Designing a nanobody against a cupin domain

The target is a cupin type-2 domain-containing protein from Desulfarculaceae, and the sequence used here may be just one domain of it.

Target sequence: MLHKKADQLGFFTAQDGCLLAEVLHPSNDPMAGEISLARACLPPGQSTTPHRLEFLEIYYVLRGRGVLHQDGQAQEVGPESCVYLPPGSRQWIENTGLDDLVFLCVCHPAWRAEGDHPA

Starting nanobody: QVQLVESGGGLVQPGGRLRLSCAASGFTSNINTMQWYRQSPGTERELVAAILLSRDRTDYGDSVKGRFTISRDNAKTTVYLEMNSLKPEDTATYYCSAINLGFDYWGRGTQVTVSS

Predicted complex (target, then binder):
């Protein structure tokens, strides 16, 4: 069993501008498989910069309100929202609320920098 | 190690004033938001005031607008609640709250009692 608590993890500013912790990643953790899970936080009034991933991404919102953008489409999101983004999507998310926007990011294959491109 | 410590509560007559303080310590990163909540027995906790520390943006519950003011010190580690024109319905336990990296932190609360 691999158990981790997000409030004990290090957070850093990701390339897209969100505050991020890598919760589960094969490069950091004794785990099998090709999946990664990160916890992202976007303070009020902030947005990520648009980017494309060579892999799929799932957003699962835990807290706050925002708008997720995919290839010119926009979807309002809030707690318990789940959004699937296929590989190659031009994507970014904005915090439209007065609270922190917090979401999980699941990638398959596991996130890697060479597969994450500014768009 | 993370602590929020409220002070300044007490007993006051209607029309009076109080100033609450909340000192934050033990945080390893900048706090984004600090808040005051209050709760009377048998009710849900209600937002009284909030300050977004990076922009000094404030917000207030409808029942306290124009009477209460939230502010902070220059170091952004202490917030204050100036309470004027106090009413019996302001009687509650007042809690300081902080949001940091999307996690909630709470103080133990300070009692404010407004009665003649």
């Amino acid at each position: 069993m691999l158990h981790k608590k997000a409030d004990q993890l290090g957070f850093f500013t990701a390339q897209d501008g969100c505050l991020l912790a890598e919760v589960l990643h094969p490069s950091n953790d004794p785990m099998a498989g090709e999946i990664s899970l990160a916890r992202a936080c976007l303070p009020p009034g902030q947005s990520t910069t648009p980017h494309r991933l060579e892999f799929l991404e799932i957003y699962y919102v835990l807290r706050g309100r925002g708008v997720l953008h995919q290839d010119g489409q926009a979807q309002e999101v809030g707690p318990e929202s789940c959004v699937y983004l296929p590989p190659g999507s031009r994507q970014w998310i904005e915090n439209t609320g007065l609270d922190d926007l917090v979401f999980l990011c699941v990638c398959h294959p596991a996130w890697r920098a060479e597969g994450d491109h500014p768009a | 190690q993370v602590q929020l410590v409220e002070s300044g509560g007490g007993l006051v007559q209607p029309g009076g004033r109080l100033r609450l303080s909340c000192a934050a310590s033990g945080f390893t990163s900048n706090i984004n938001t600090m808040q005051w909540y209050r709760q009377s027995p048998g009710t849900e906790r209600e937002l009284v005031a909030a300050i977004l520390l990076s922009r000094d943006r404030t917000d207030y519950g409808d029942s306290v607008k124009g009477r209460f003011t939230i502010s902070r010190d220059n170091a952004k580690t202490t917030v204050y609640l100036e309470m004027n024109s106090l009413k019996p319905e302001d009687t509650a336990t007042y809690y300081c709250s902080a949001i940091n990296l999307g996690f909630d932190y709470w103080g133990r609360g300070t009692q404010v009692t407004v009665s003649s």

The site on the target includes helical A6 and D7, loop residue F11, strand residues L19, R39 and R63, and the loops around P44 and D100. The nanobody's CDR3 loop makes most of the starting contacts, while CDR1 and CDR2 meet the target's P43 and P44. Residues are numbered sequentially along each chain, with no antibody numbering scheme.

All structures here are computed, and every change in binding comes from how a structure prediction model scores the interface, not from measurement. Each design is made from the current lead, initially the starting nanobody, and compared with it. Every replacement is in the nanobody.

What do N100->D and D104->E do together in CDR3? The nanobody's N100 grazes the target's D100, and its D104 forms a salt bridge with the target's R63. The design is expected to be a weaker binder and is dropped. The model cannot place it confidently. A new acid may repel the target's D100, or the longer glutamate may suit the salt bridge poorly, but the two effects cannot be separated.

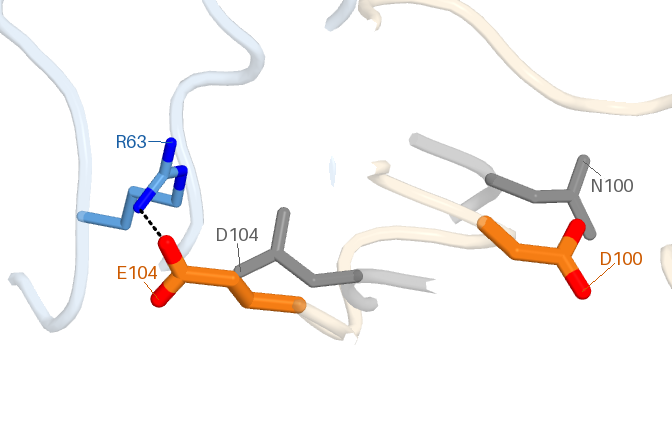
N100->D and D104->E near the target's R63, with old side chains in gray, new ones in orange and target residues in blue. Here and below, any dashes link polar atoms that lie close in one sampled model; the description keeps to bonds found in a majority of the models.

How does the nanobody fare with D59->W and G102->R? D59, in CDR2, brushes the target's L98, while the backbone of G102, in CDR3, hydrogen bonds to the target's R39, R63 and D100. Predicted affinity is far lower, so neither is kept. No reliable pose emerges. An arginine beside two target arginines could bring both crowding and repulsion, though the tryptophan may share the blame.

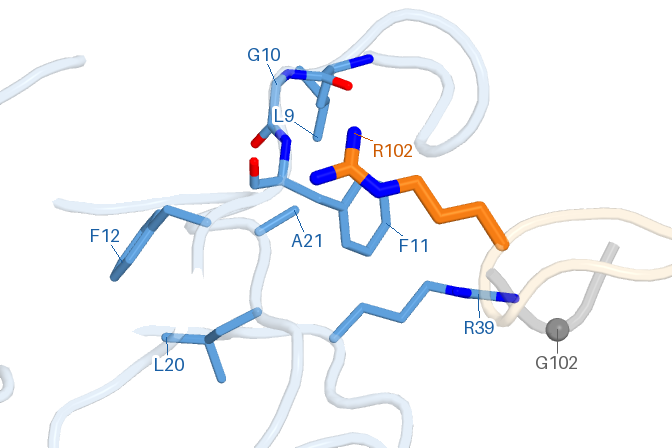
G102->R laid onto the earlier pose, with target residues including F11, F12 and R39.

What about two aromatic replacements, G102->Y and F103->W? Next to the hydrogen-bonding glycine, F103 rests against the target's A6, D7, F11 and R39. The pair is predicted to be very damaging and is discarded. Its position on the target is uncertain. Both replacements add bulk where CDR3 already lies close to the surface, so crowding is plausible.

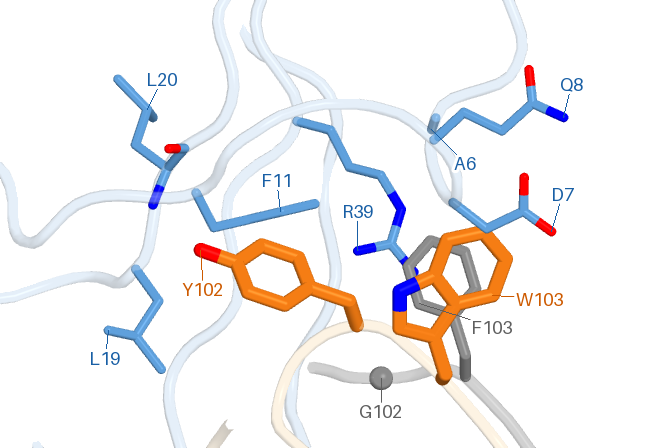
G102->Y and F103->W laid onto the earlier pose, near the target's A6, D7, F11 and R39.

What follows from T33->N in CDR1? T33 has no consistent contact with the target. This design is superior by the score and becomes the current lead. N33 lightly touches the target's P44, L98, D99 and D100, while the nanobody's N32 loosens against P43 and its G102 loses the hydrogen bond to R39. The longer polar side chain may suit this partly acidic loop, but the contacts do not clearly explain the gain.

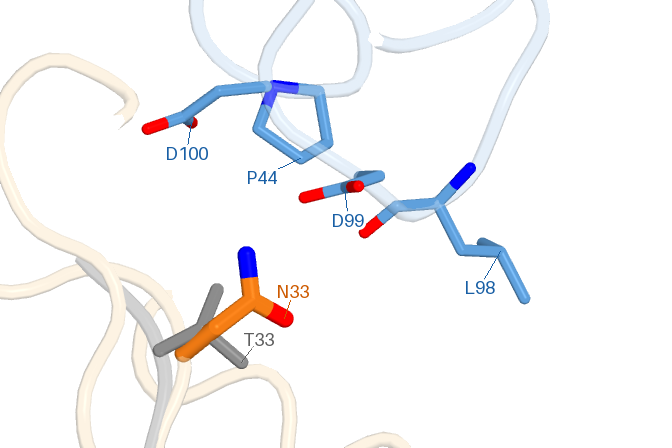
T33->N beside the target's P44, L98, D99 and D100.

Does L52->F change anything in CDR2? L52 lies against the target's P44. The replacement is predicted to be tolerated, scoring about the same, and the current lead keeps its leucine. F52 leans on the target's L98 instead. The nanobody's R55 gains a hydrogen bond to the backbone of target G97, and its I99 stops packing against target D100. These gains and losses appear to cancel.

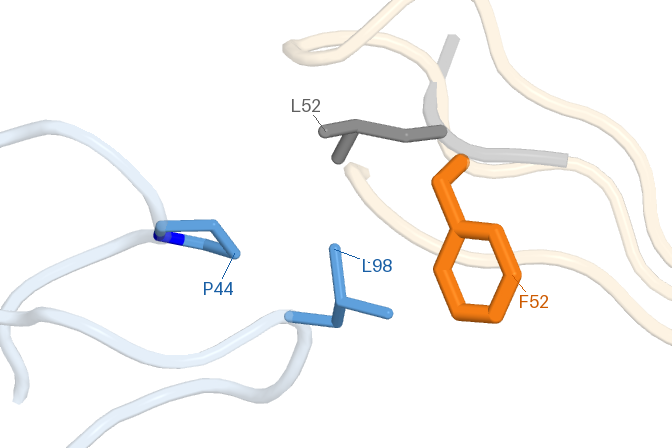
L52->F with the target's P44 and L98.

How is N32->P received in CDR1? At this stage N32 only skims the target's P43 and P44. The design is much less likely to bind, by the model, and is set aside. It has no dependable pose. Proline restricts the backbone and removes its amide hydrogen, so it may distort the loop as well as sacrificing the polar side chain.

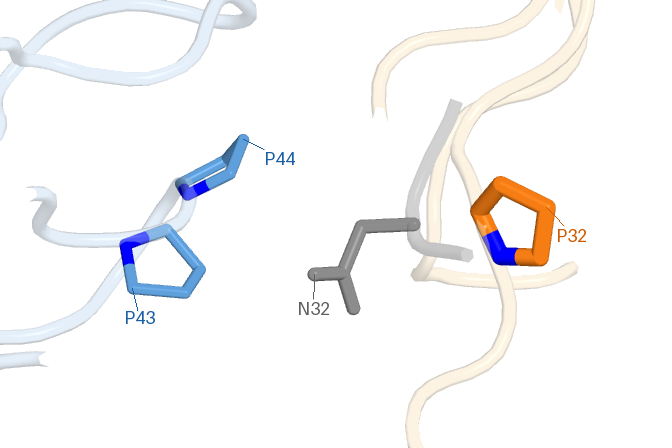
N32->P laid onto the earlier pose, beside the target's P43 and P44.

What happens with F103->L alone? The phenylalanine sits among the target's A6, D7, F11 and R39. A far weaker binder is expected, and F103 stays. The model finds no convincing placement. Leucine is also hydrophobic, but it lacks the broad, flat ring that probably fits against F11 and the arginine.

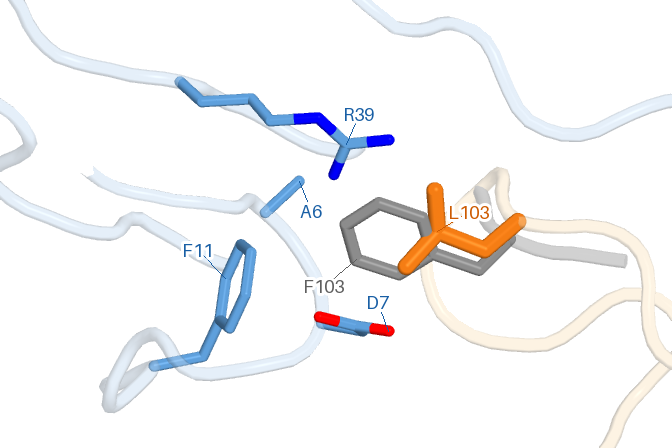
F103->L among the target's A6, D7, F11 and R39.

What comes of L52->V with S54->N in CDR2? L52 contacts the target's P44, and S54 has no lasting contact. Predicted affinity is higher, and both replacements enter the current lead. V52 now packs against both P44 and L98 of the target, and N54 hydrogen bonds to the backbone of P44. A compact hydrophobic group may let the loop settle while the amide reaches a backbone partner, though neither replacement can be credited alone.

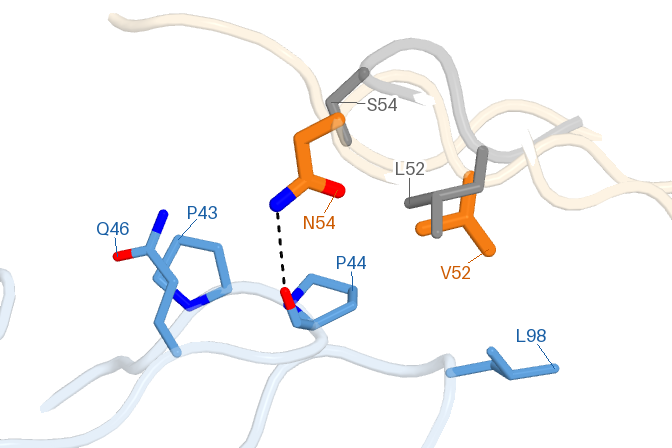
L52->V and S54->N with the target's P43, P44, Q46 and L98.

What is the effect of D104->N, which keeps the shape and removes the charge? D104 pairs with the target's R63 in a salt bridge. The design is inferior by the score and is not adopted. N104 still hydrogen bonds to R63, but the nanobody's R57 loses its packing against the target's L98. A neutral amide probably holds the arginine less firmly than a carboxylate does.

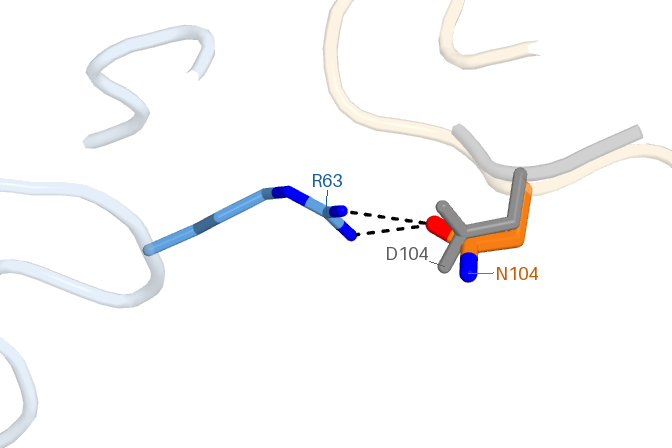
D104->N beside the target's R63.

How does R55->K compare in CDR2? R55 makes glancing contact with the target's P44 and G45. The lysine design is less likely to bind, by the model, so arginine remains. K55 keeps both the positive charge and the same light touches, leaving the decline unexplained by the contacts.

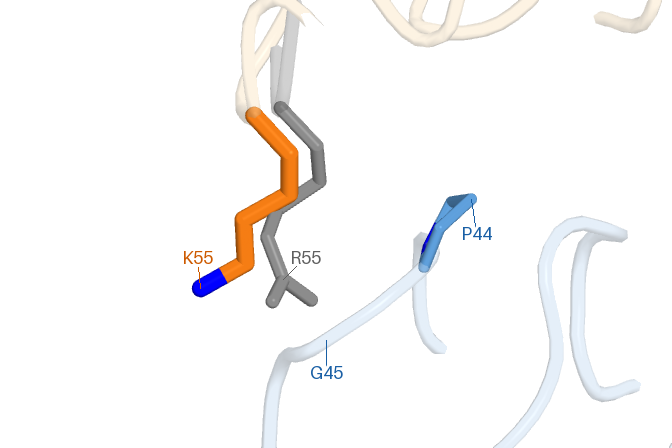
R55->K near the target's P44 and G45.

Where do N54->F and F103->A take the design? N54 hydrogen bonds to the backbone of the target's P44, and F103 covers the patch around the target's F11. The combination is predicted to be severely damaging and is rejected. No trustworthy pose is found. Phenylalanine cannot make the amide's hydrogen bond, and alanine offers little of the ring's packing surface, so both may contribute.

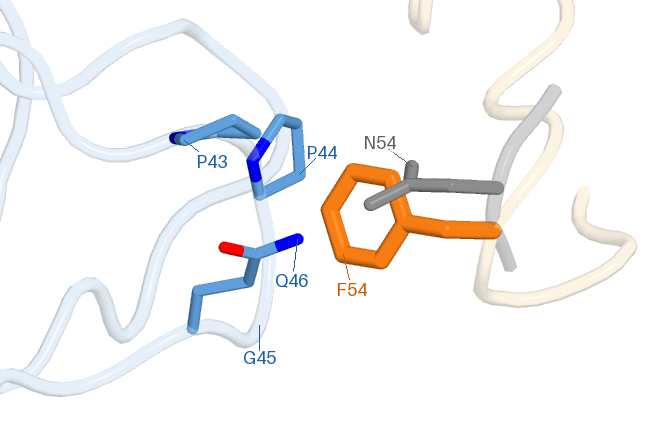
N54->F laid onto the earlier pose, beside the target's P43, P44, G45 and Q46.

And N54->S with F103->L? These alter the same two contacts, with the target's P44 backbone and its F11 patch. Predicted affinity falls sharply, and the current lead stands. The model is again unsure of the pose. Serine was present in earlier leads, whereas F103->L caused a large drop by itself, making the leucine the likelier cause.

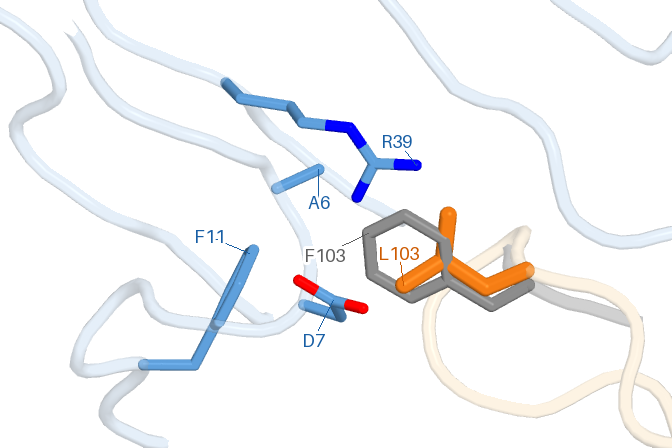
F103->L with the target's A6, D7, F11 and R39.

What does S29->F do in CDR1? S29 makes no regular contact with the target. The design is expected to be a stronger binder and takes over as the current lead. F29 packs against the target's F11 and L19, which the nanobody's L101 also touches. The ring probably buries more of this hydrophobic patch than a small, polar serine can.

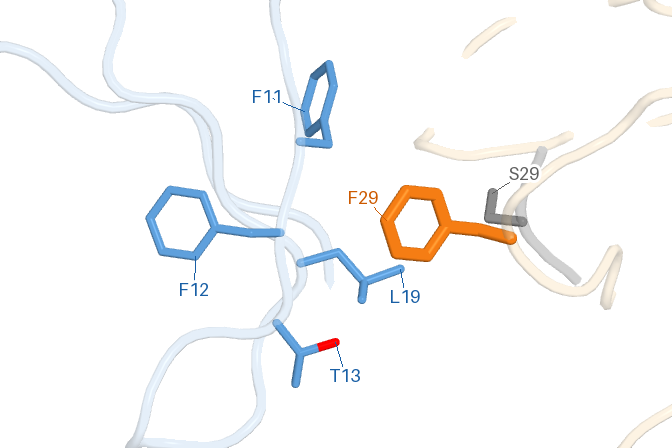
S29->F with the target's F11, F12, T13 and L19.

How does the interface respond to N32->R? In the current lead, N32 nestles against the target's P43 and P44. This design is far inferior by the score and goes no further. R32 packs only on P43, and the nanobody's R57 loses its packing on the target's L98. The long, charged side chain may fit poorly beside the prolines and shift the neighboring CDR2.

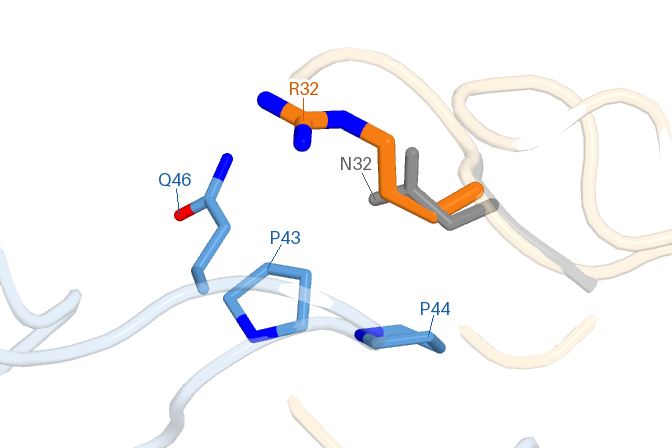
N32->R near the target's P43, P44 and Q46.

What results from N32->K with G102->I? N32 meets the target's two prolines, while the G102 backbone bonds to the target's R63 and D100. By the model, binding is far less likely, and both replacements are left behind. The pose is unresolved. Lysine may share arginine's difficulty at position 32, and branched isoleucine may crowd the backbone contacts, but their shares are unknown.

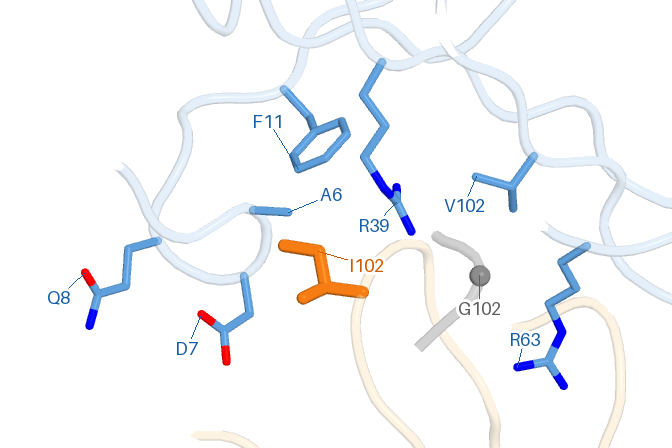
G102->I laid onto the earlier pose, among target residues including F11, R39, R63 and V102.

What does G102->Y do on its own? The glycine's backbone hydrogen bonds to the target's R63 and D100. The replacement is predicted to be highly damaging, so glycine stays. The model cannot settle on a pose. This single change suggests that the position has little room for a side chain, or needs a backbone bend that glycine adopts most easily.

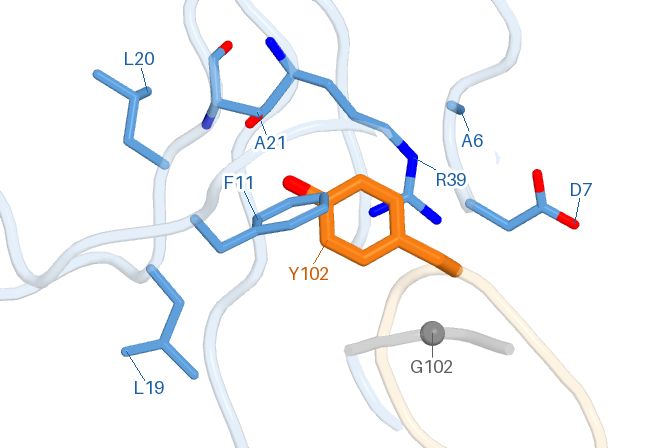
G102->Y laid onto the earlier pose, near target residues including F11, L19 and R39.

What about V52->T, which swaps a methyl for a hydroxyl? V52 touches the target's P44 and L98. Predicted affinity is much lower, and valine is retained. T52 holds no stable contact, the nanobody's N54 loses its hydrogen bond to target P44, and its I99 no longer packs on target D100. Since leucine, phenylalanine and valine all find packing here, hydrophobic character seems to matter more than exact size.

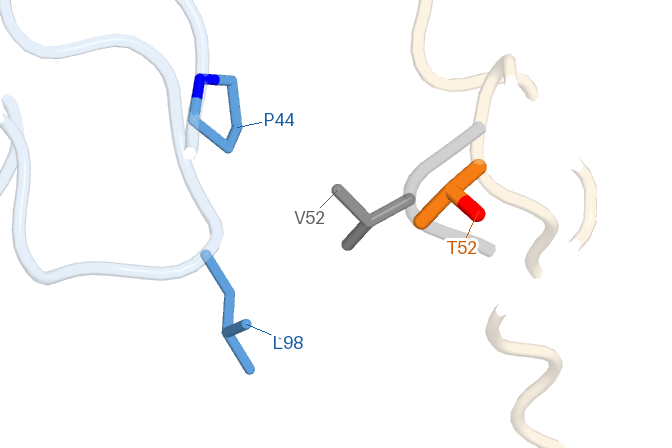
V52->T with the target's P44 and L98.

How do L101->F and G102->I fare in CDR3? L101 packs against the target's F11 and L19 and bonds through its backbone to R39, while G102 bonds to the target's R63 and D100. The design is expected to be a much weaker binder and is dropped. Its placement is unreliable. Losing glycine could account for this, so the effect of L101->F itself remains unknown.

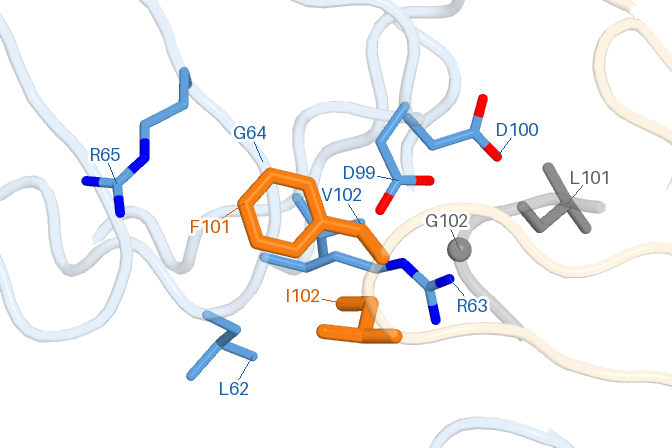
L101->F and G102->I laid onto the earlier pose, with target residues including R63, D99, D100 and V102.

What happens with F103->D? The ring lies against the target's A6, D7, F11 and R39. The result is far inferior by the score, and the current lead is unchanged. No credible pose is obtained. Although aspartate could in principle pair with R39, it gives up the ring and may put a negative charge near the target's D7.

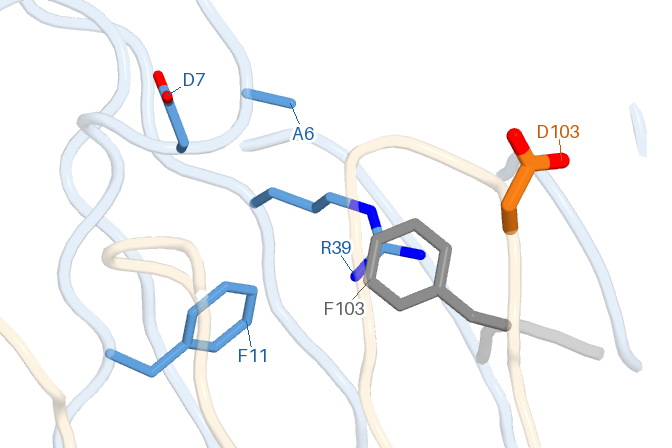
F103->D among the target's A6, D7, F11 and R39.

The best design overall carries S29->F, T33->N, L52->V and S54->N, with CDR3 unchanged. It is far superior to the starting nanobody by the score, and its interface is predicted with confidence.

Final nanobody: QVQLVESGGGLVQPGGRLRLSCAASGFTFNINNMQWYRQSPGTERELVAAIVLNRDRTDYGDSVKGRFTISRDNAKTTVYLEMNSLKPEDTATYYCSAINLGFDYWGRGTQVTVSS

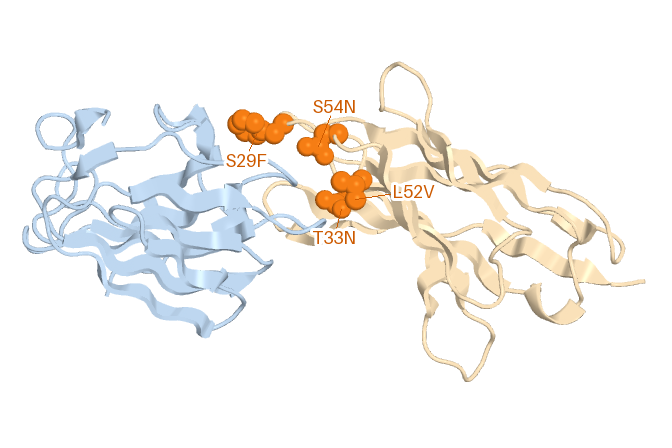
The final complex, with the target in pale blue, the nanobody in pale orange and side chains that differ from the start as orange spheres.

What does this target want from a binder? Around the target's F11 and L19, the predictions favor hydrophobic cover from the nanobody's F29, L101 and F103, with phenylalanine preferred to leucine or aspartate at 103. At the target's R63 and D100, they favor the backbone hydrogen bonds of G102 and packing from I99, with a negatively charged D104 facing the arginine.

Around the target's P43, P44 and L98, the predictions favor asparagines at nanobody positions 32 and 33, and a hydrophobic residue at 52, best as valine paired with an N54 that reaches the target's backbone. The nanobody's R55 and R57 add packing at this edge. The predictions argue against a bulky side chain at 102, proline or a long basic residue at 32, polar threonine at 52, lysine at 55 and losing the charge at 104.